Engineer: This site mixes exposed hydrophobic side chains with charged ones, so a binder must cover the first without stranding the second. The target is the MPN domain of Drosophila sechellia eukaryotic translation initiation factor 3 subunit F-2.

Target: VFLKPLVLFQIIDAYDRRPKGDNQVMGTLLGRTKEDHIEITNCFTVPHKEHSENKRIDLDMAYASEVLELNMFAYPNERVLGWFCTGKSVSRSASLIHDYYVRECGERQPLHLLVDASLKNQRLSTRLYCAVEMG

Starting 68-residue minibinder: SLAELIKILGISKEEYKKQRKEFEEAEKALRKNPKDPEVREKYINYQKKFQSFIEDYIFIYLKKLFLN

Modelled complex:
Amino acid sequence: VFLKPLVLFQIIDAYDRRPKGDNQVMGTLLGRTKEDHIEITNCFTVPHKEHSENKRIDLDMAYASEVLELNMFAYPNERVLGWFCTGKSVSRSASLIHDYYVRECGERQPLHLLVDASLKNQRLSTRLYCAVEMG
Amino acid sequence: SLAELIKILGISKEEYKKQRKEFEEAEKALRKNPKDPEVREKYINYQKKFQSFIEDYIFIYLKKLFLN
Repeated sequence: VFLKPLVLFQIIDAYDRRPKGDNQVMGTLLGRTKEDHIEITNCFTVPHKEHSENKRIDLDMAYASEVLELNMFAYPNERVLGWFCTGKSVSRSASLIHDYYVRECGERQPLHLLVDASLKNQRLSTRLYCAVEMG
Repeated sequence: SLAELIKILGISKEEYKKQRKEFEEAEKALRKNPKDPEVREKYINYQKKFQSFIEDYIFIYLKKLFLN
């Protein structure tokens, strides 16, 4: 998997300017599939609500669908590849979010990019997960 | 940090804040009215502008690394 530096920059920027009260940023990954690798070339953020009482995260999937449509019209050579978040660990809501992106990705398994954008001690931590749900 | 990343890429803090603000405002408008054609067009235009701005600096930085 190739991650374009622009995409990582955009995630860090979105985290830095996130709304007060939010502990993370979430969004959609876009790009292309090549013969021997996947290229993540673009992204956009998707609004979410965090419910601290049960640690549930509600992603605005209607917004995600609208903006995905917009991006696909504007950038016809990019397709949805999966999603990202900036939390340190996978949320309890991850399976529901995963199911949405399975539907959007069609014939391939969605990627899940985990970015620790807190930059504590000036370290950037990224983890990439490929969904292994063989349905 | 983001400030450190901007410094490494050689981006002026003032110019970065201007470009970021323009895109941020277009994104906020899209979040309020995601189906409005004018809002959608503005979002794409500022997204492309912001991306091109950052990508130009990334390209220059990577080119310097290869020359070393």

Analyst: All structures and binding effects here are predictions, not measurements, and may be mistaken. The binder's three helices converge around target Phe9, and its second and third also reach the target helix bearing Tyr63 and Leu70.

Engineer: What does Pro34Arg do, in the loop after the second helix?

Analyst: Predicted binding is essentially unchanged, so the starting design remains the incumbent. Proline only grazes target Tyr63 and Glu66, while arginine lies against both and pairs with Glu66. Binder Arg40 loses its own salt bridge to that glutamate, so the effects may cancel.

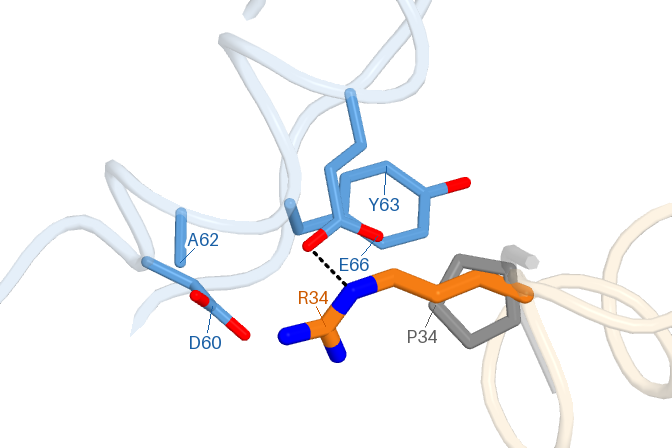
Pro34Arg near target Tyr63 and Glu66, with the old side chain gray, the new one orange and target residues blue. Here and below, any dashes link polar atoms that lie close in one sampled model; the text counts only contacts that most of the models share.

Engineer: And Ile6Leu in the first helix, with Gln47Arg and Lys48Met in the third?

Analyst: They are expected to make little difference and are dropped. Binder Leu6 gains contact with target Phe9. Arg47 hydrogen-bonds to target Asn71 in place of Tyr75, and methionine rests on Tyr75 as lysine does.

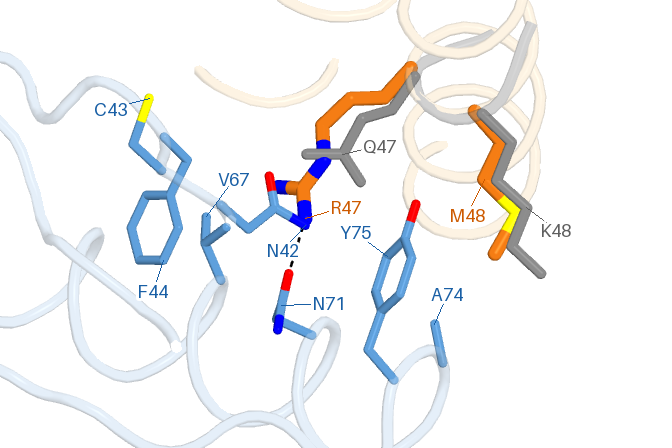
Gln47Arg and Lys48Met beside target Asn71, Ala74 and Tyr75.

Engineer: What about Ile44Val with Lys48Gln, both in the third helix?

Analyst: Binding is predicted to stay level, so the incumbent stands. The smaller valine still reaches target Leu70 and Ala74, and glutamine preserves the contact with target Tyr75.

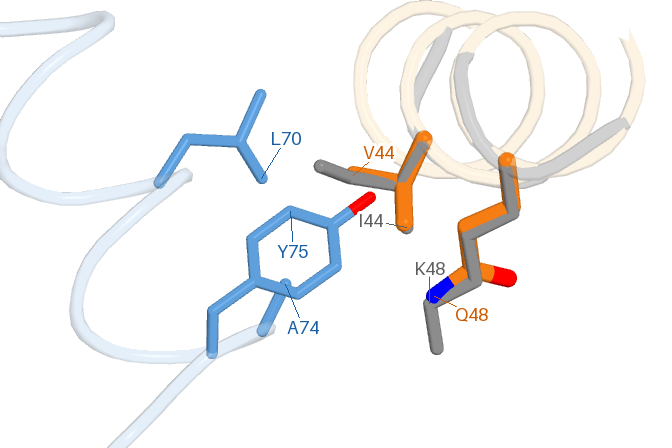
Ile44Val and Lys48Gln with target Leu70, Ala74 and Tyr75.

Engineer: How does Arg20Tyr fare in the second helix?

Analyst: It is predicted to weaken binding and is discarded. Arginine forms salt bridges with target Asp13 and Asp16, despite the like charge of target Arg17 nearby. Tyrosine keeps only the packing against Arg17. Pairing with those acids probably outweighs the repulsion.

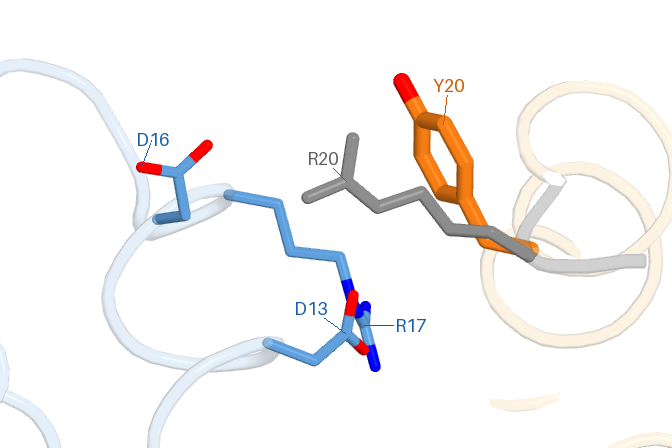
Arg20Tyr beside target Asp13, Asp16 and Arg17.

Engineer: Take Arg31Tyr in the second helix and Leu65Val in the third.

Analyst: This step is predicted to be neutral and is not kept. Tyrosine gives up arginine's hydrogen bond to target Thr45 but still covers target Pro47 and Tyr63. Neither residue at binder position 65 steadily touches the target.

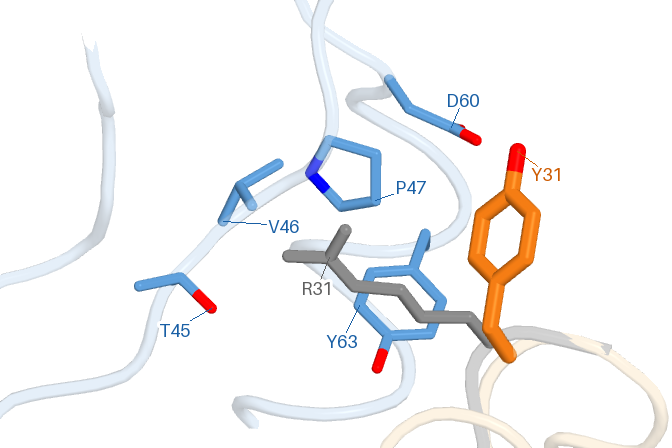
Arg31Tyr near target Thr45, Pro47 and Tyr63.

Engineer: What if Ile44Val comes with Gln51Asn, further along the third helix?

Analyst: No real change in binding is expected, and the incumbent stays. Valine again retains isoleucine's contacts. The shorter asparagine loses the hydrogen bond to target Asn42, but still bonds to target Gln10 and meets target Leu6, which may suffice.

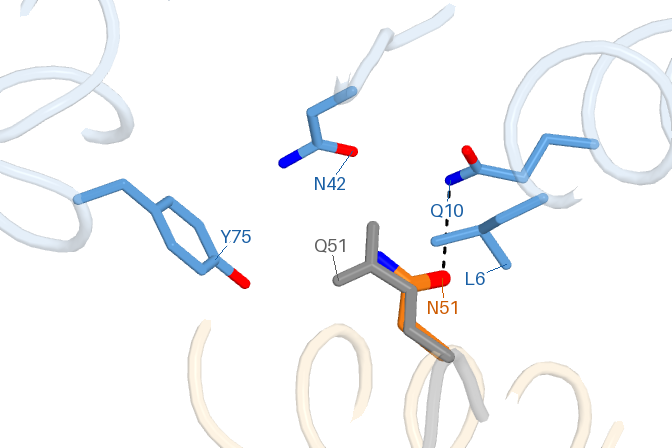
Gln51Asn among target Leu6, Gln10 and Asn42.

Engineer: And Glu4Asn in the first helix, with Arg40Leu and Gln47Val in the third?

Analyst: Together they leave predicted binding about the same, so none is adopted. Hydrogen bonds to target Gln122 and Tyr75 disappear, as does the salt bridge to target Glu66, though leucine still contacts target Leu70. New packing elsewhere, including binder Phe23 against target Arg17, may compensate.

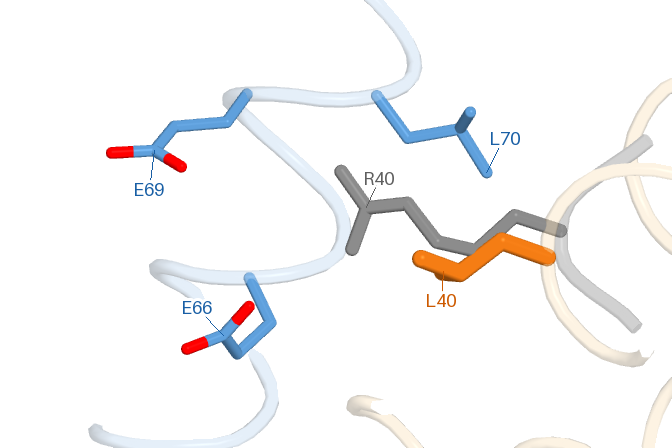
Arg40Leu near target Glu66, Glu69 and Leu70.

Engineer: What does Lys48Met do alone?

Analyst: It is expected neither to help nor to hurt, and lysine stays. Both side chains lie against target Tyr75, suggesting that this contact does not need a positive charge.

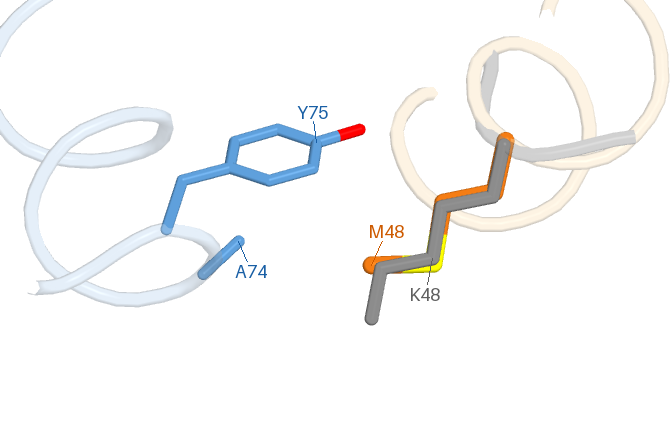
Lys48Met beside target Ala74 and Tyr75.

Engineer: Suppose Lys48Met joins Gln47Ile and, in the second helix, Phe23Leu.

Analyst: Predicted binding holds steady, and so does the incumbent. Methionine contacts target Ala74 as well as Tyr75, whereas isoleucine loses glutamine's hold on Tyr75 and leucine loses a faint touch on target Arg17. Binder Glu24 replaces Glu27 as that arginine's salt-bridge partner.

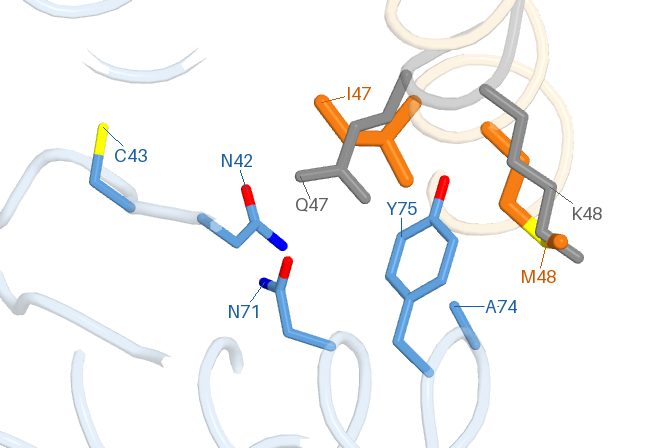
Lys48Met and Gln47Ile near target Asn71, Ala74 and Tyr75.

Engineer: What about Arg20Tyr with Leu30Phe, both in the second helix?

Analyst: The pair is expected to hurt and is rejected. Phenylalanine adds target Glu66 to leucine's contacts with Tyr63, Val67 and Leu70. But the bridges to target Asp13 and Asp16 vanish again, along with binder Glu27's bridge to target Arg17. Arg20Tyr is the likely cause, given its result alone, and the effect of Leu30Phe is not isolated.

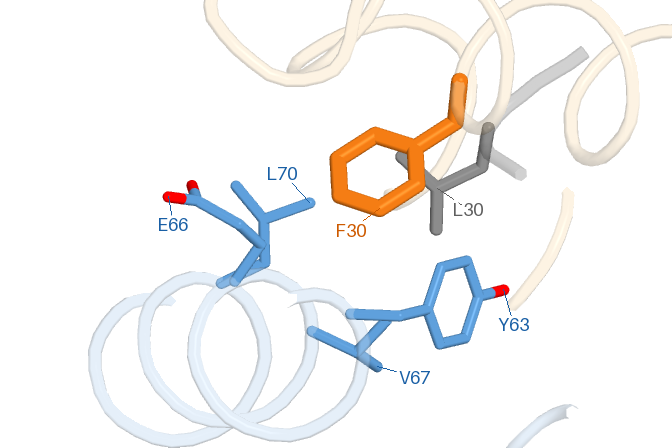
Leu30Phe against target Tyr63, Glu66, Val67 and Leu70.

Engineer: And Arg31Val with Glu55Trp, which sits in the third helix?

Analyst: The prediction is for similar binding, so neither carries forward. Valine keeps contact with target Pro47 and Tyr63 without bonding to Thr45. Tryptophan stays on target Leu6 and trades a salt bridge with target Lys4 for packing against it.

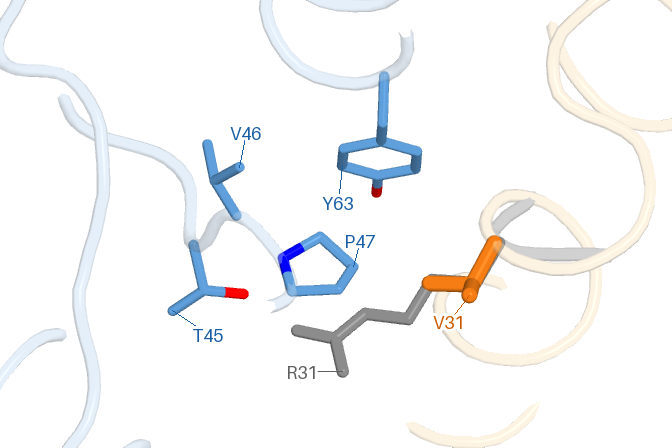
Arg31Val near target Thr45, Pro47 and Tyr63.

Engineer: What happens with Tyr16Phe in the second helix?

Analyst: It is predicted to strengthen binding and gives a new incumbent. The ring stays against target Phe9, while removing the hydroxyl costs a hydrogen bond to target Asp13. Contacts alone do not explain the gain. Possibly that bond fails to repay the cost of stripping water from the hydroxyl.

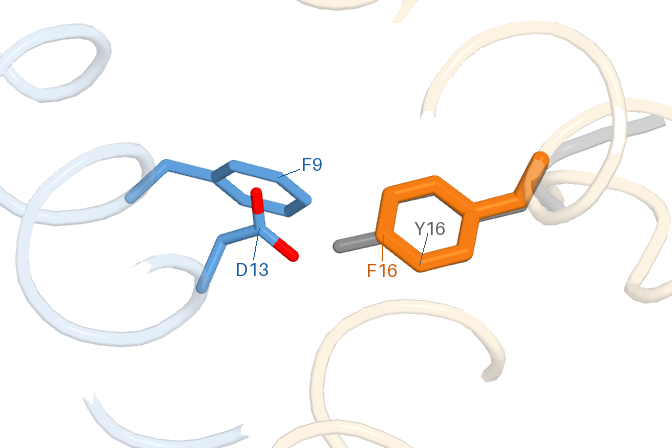
Tyr16Phe beside target Phe9 and Asp13.

Engineer: On that design, what do Glu4Asn and Arg31Phe do?

Analyst: They are expected to help slightly, and both are kept. Asparagine lets go of target Gln122. Phenylalanine covers target Pro47 and Tyr63 without arginine's bond to Thr45. An aromatic ring plausibly suits those two rings, but neither edit can be credited separately.

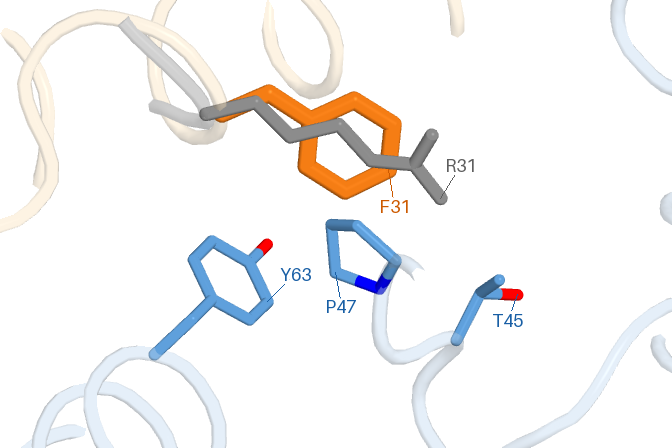
Arg31Phe with target Thr45, Pro47 and Tyr63.

Engineer: What if Phe31Thr follows?

Analyst: Little change in binding is predicted, and phenylalanine stays. Threonine only brushes target Pro47 and Tyr63, but the binder's amino-terminal end gains contacts with target Leu119, Gln122 and Arg123, perhaps offsetting the loss.

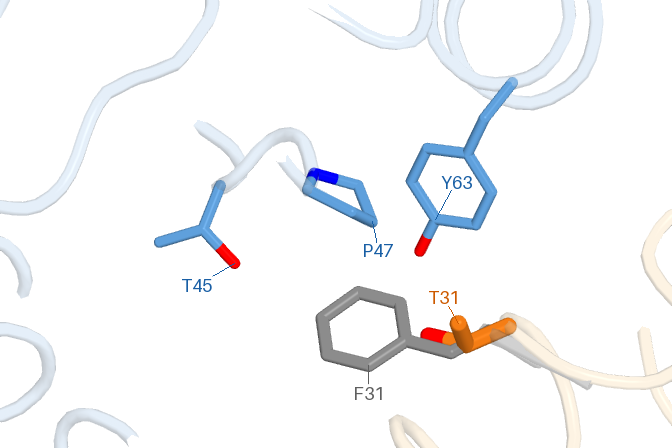
Phe31Thr near target Thr45, Pro47 and Tyr63.

Engineer: Consider Phe31Tyr with Lys42Ala and Lys48Gln in the third helix.

Analyst: This step is expected to match the incumbent and is set aside. Tyrosine preserves the packing against target Pro47 and Tyr63, and glutamine adds a hydrogen bond to target Tyr75. Binder position 42 makes no lasting target contact either way.

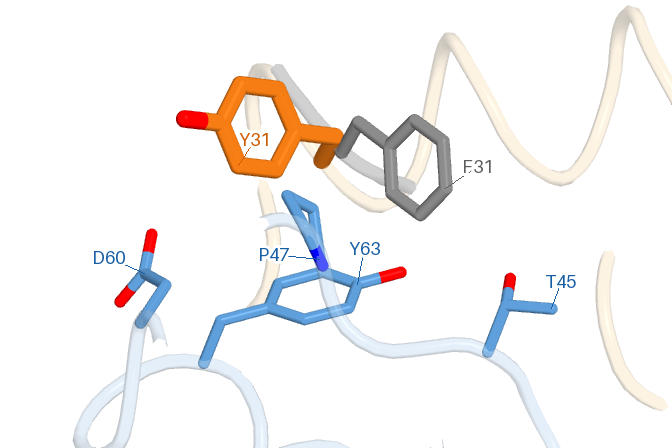
Phe31Tyr beside target Pro47, Asp60 and Tyr63.

Engineer: How about Phe16Trp with Gln51Arg?

Analyst: Predicted binding barely moves, so the incumbent remains. Tryptophan contacts target Asp13 instead of Phe9. Arginine keeps the bonds to target Gln10 and Asn42 and adds one to the backbone of target Thr41, but brings its charge near target Lys4. Gains and losses may balance.

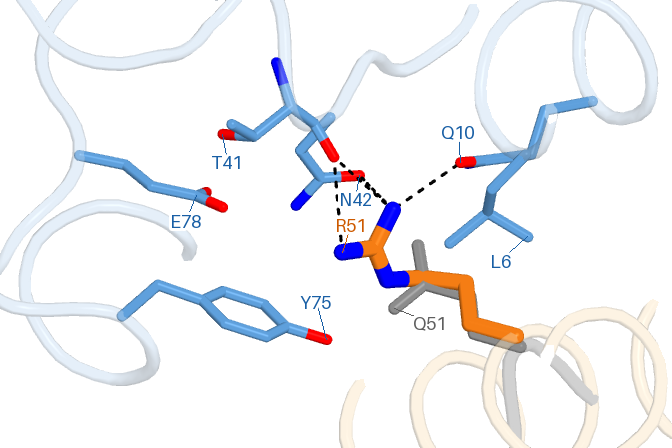
Gln51Arg among target Leu6, Gln10, Thr41 and Asn42.

Engineer: And Phe31Tyr with Gln47Leu and Lys48Gln?

Analyst: This combination is predicted to strengthen binding slightly and becomes the incumbent. Tyrosine stays on target Pro47 and Tyr63. Leucine loses the hydrogen bond to target Tyr75, only skimming it and Asn71, while position 48 shifts from Tyr75 to target Ala74. Binder Lys35 and Arg40 gain salt bridges to target Glu66 and Glu69, respectively. The benefit may come from such small adjustments and cannot be assigned to one edit.

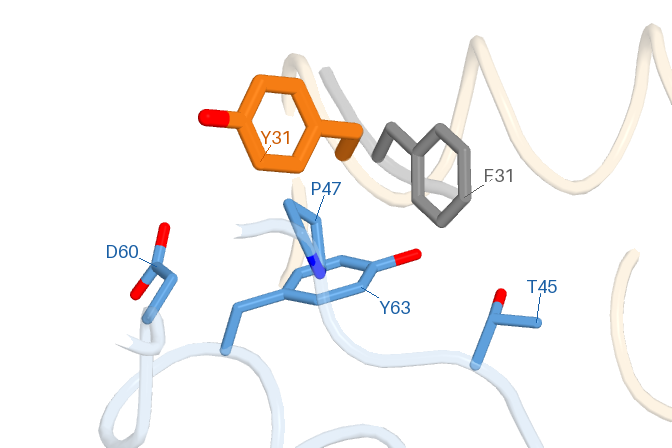
Phe31Tyr with target Thr45, Pro47, Asp60 and Tyr63.

Engineer: Which design is best overall?

Analyst: The one carrying Glu4Asn, Tyr16Phe, Arg31Tyr, Gln47Leu and Lys48Gln. It is predicted to bind far better than the start, with moderate confidence in the modelled interface.

Its sequence: SLANLIKILGISKEEFKKQRKEFEEAEKALYKNPKDPEVREKYINYLQKFQSFIEDYIFIYLKKLFLN

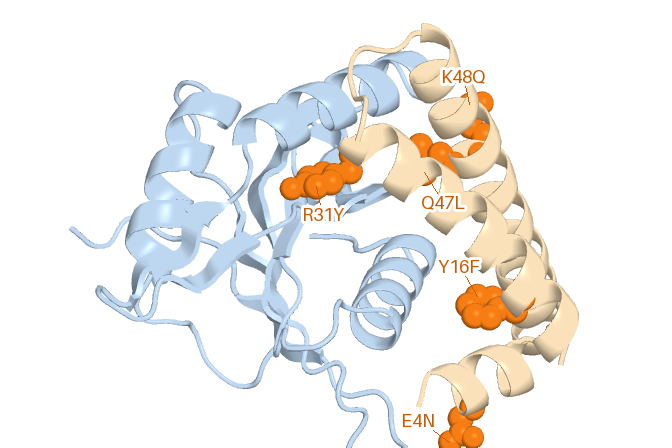
The final complex, with the target pale blue, the binder pale orange and side chains that differ from the start as orange spheres.

Engineer: So what does this target want from a binder?

Analyst: The predictions favor a nonpolar cluster around target Phe9, supplied by binder Leu2, Leu5, Ile6, Leu9, Phe16 and Ile54. At position 16, phenylalanine is preferred to tyrosine. Nearby they favor a positive side chain, binder Arg20, facing target Asp13 and Asp16.

Around target Tyr63 and Leu70, the model places hydrophobic binder Leu30, Tyr43 and Ile44, with Lys35 and Arg40 meeting the neighboring acids. Binder Gln51 offers a polar partner to target Gln10. Binder positions 31, 47 and 48 tolerate varied side chains, with tyrosine, leucine and glutamine slightly favored together.

The predictions argue against trading Arg20's charge for an aromatic ring, and against assuming that an extra hydrogen bond or contact will help.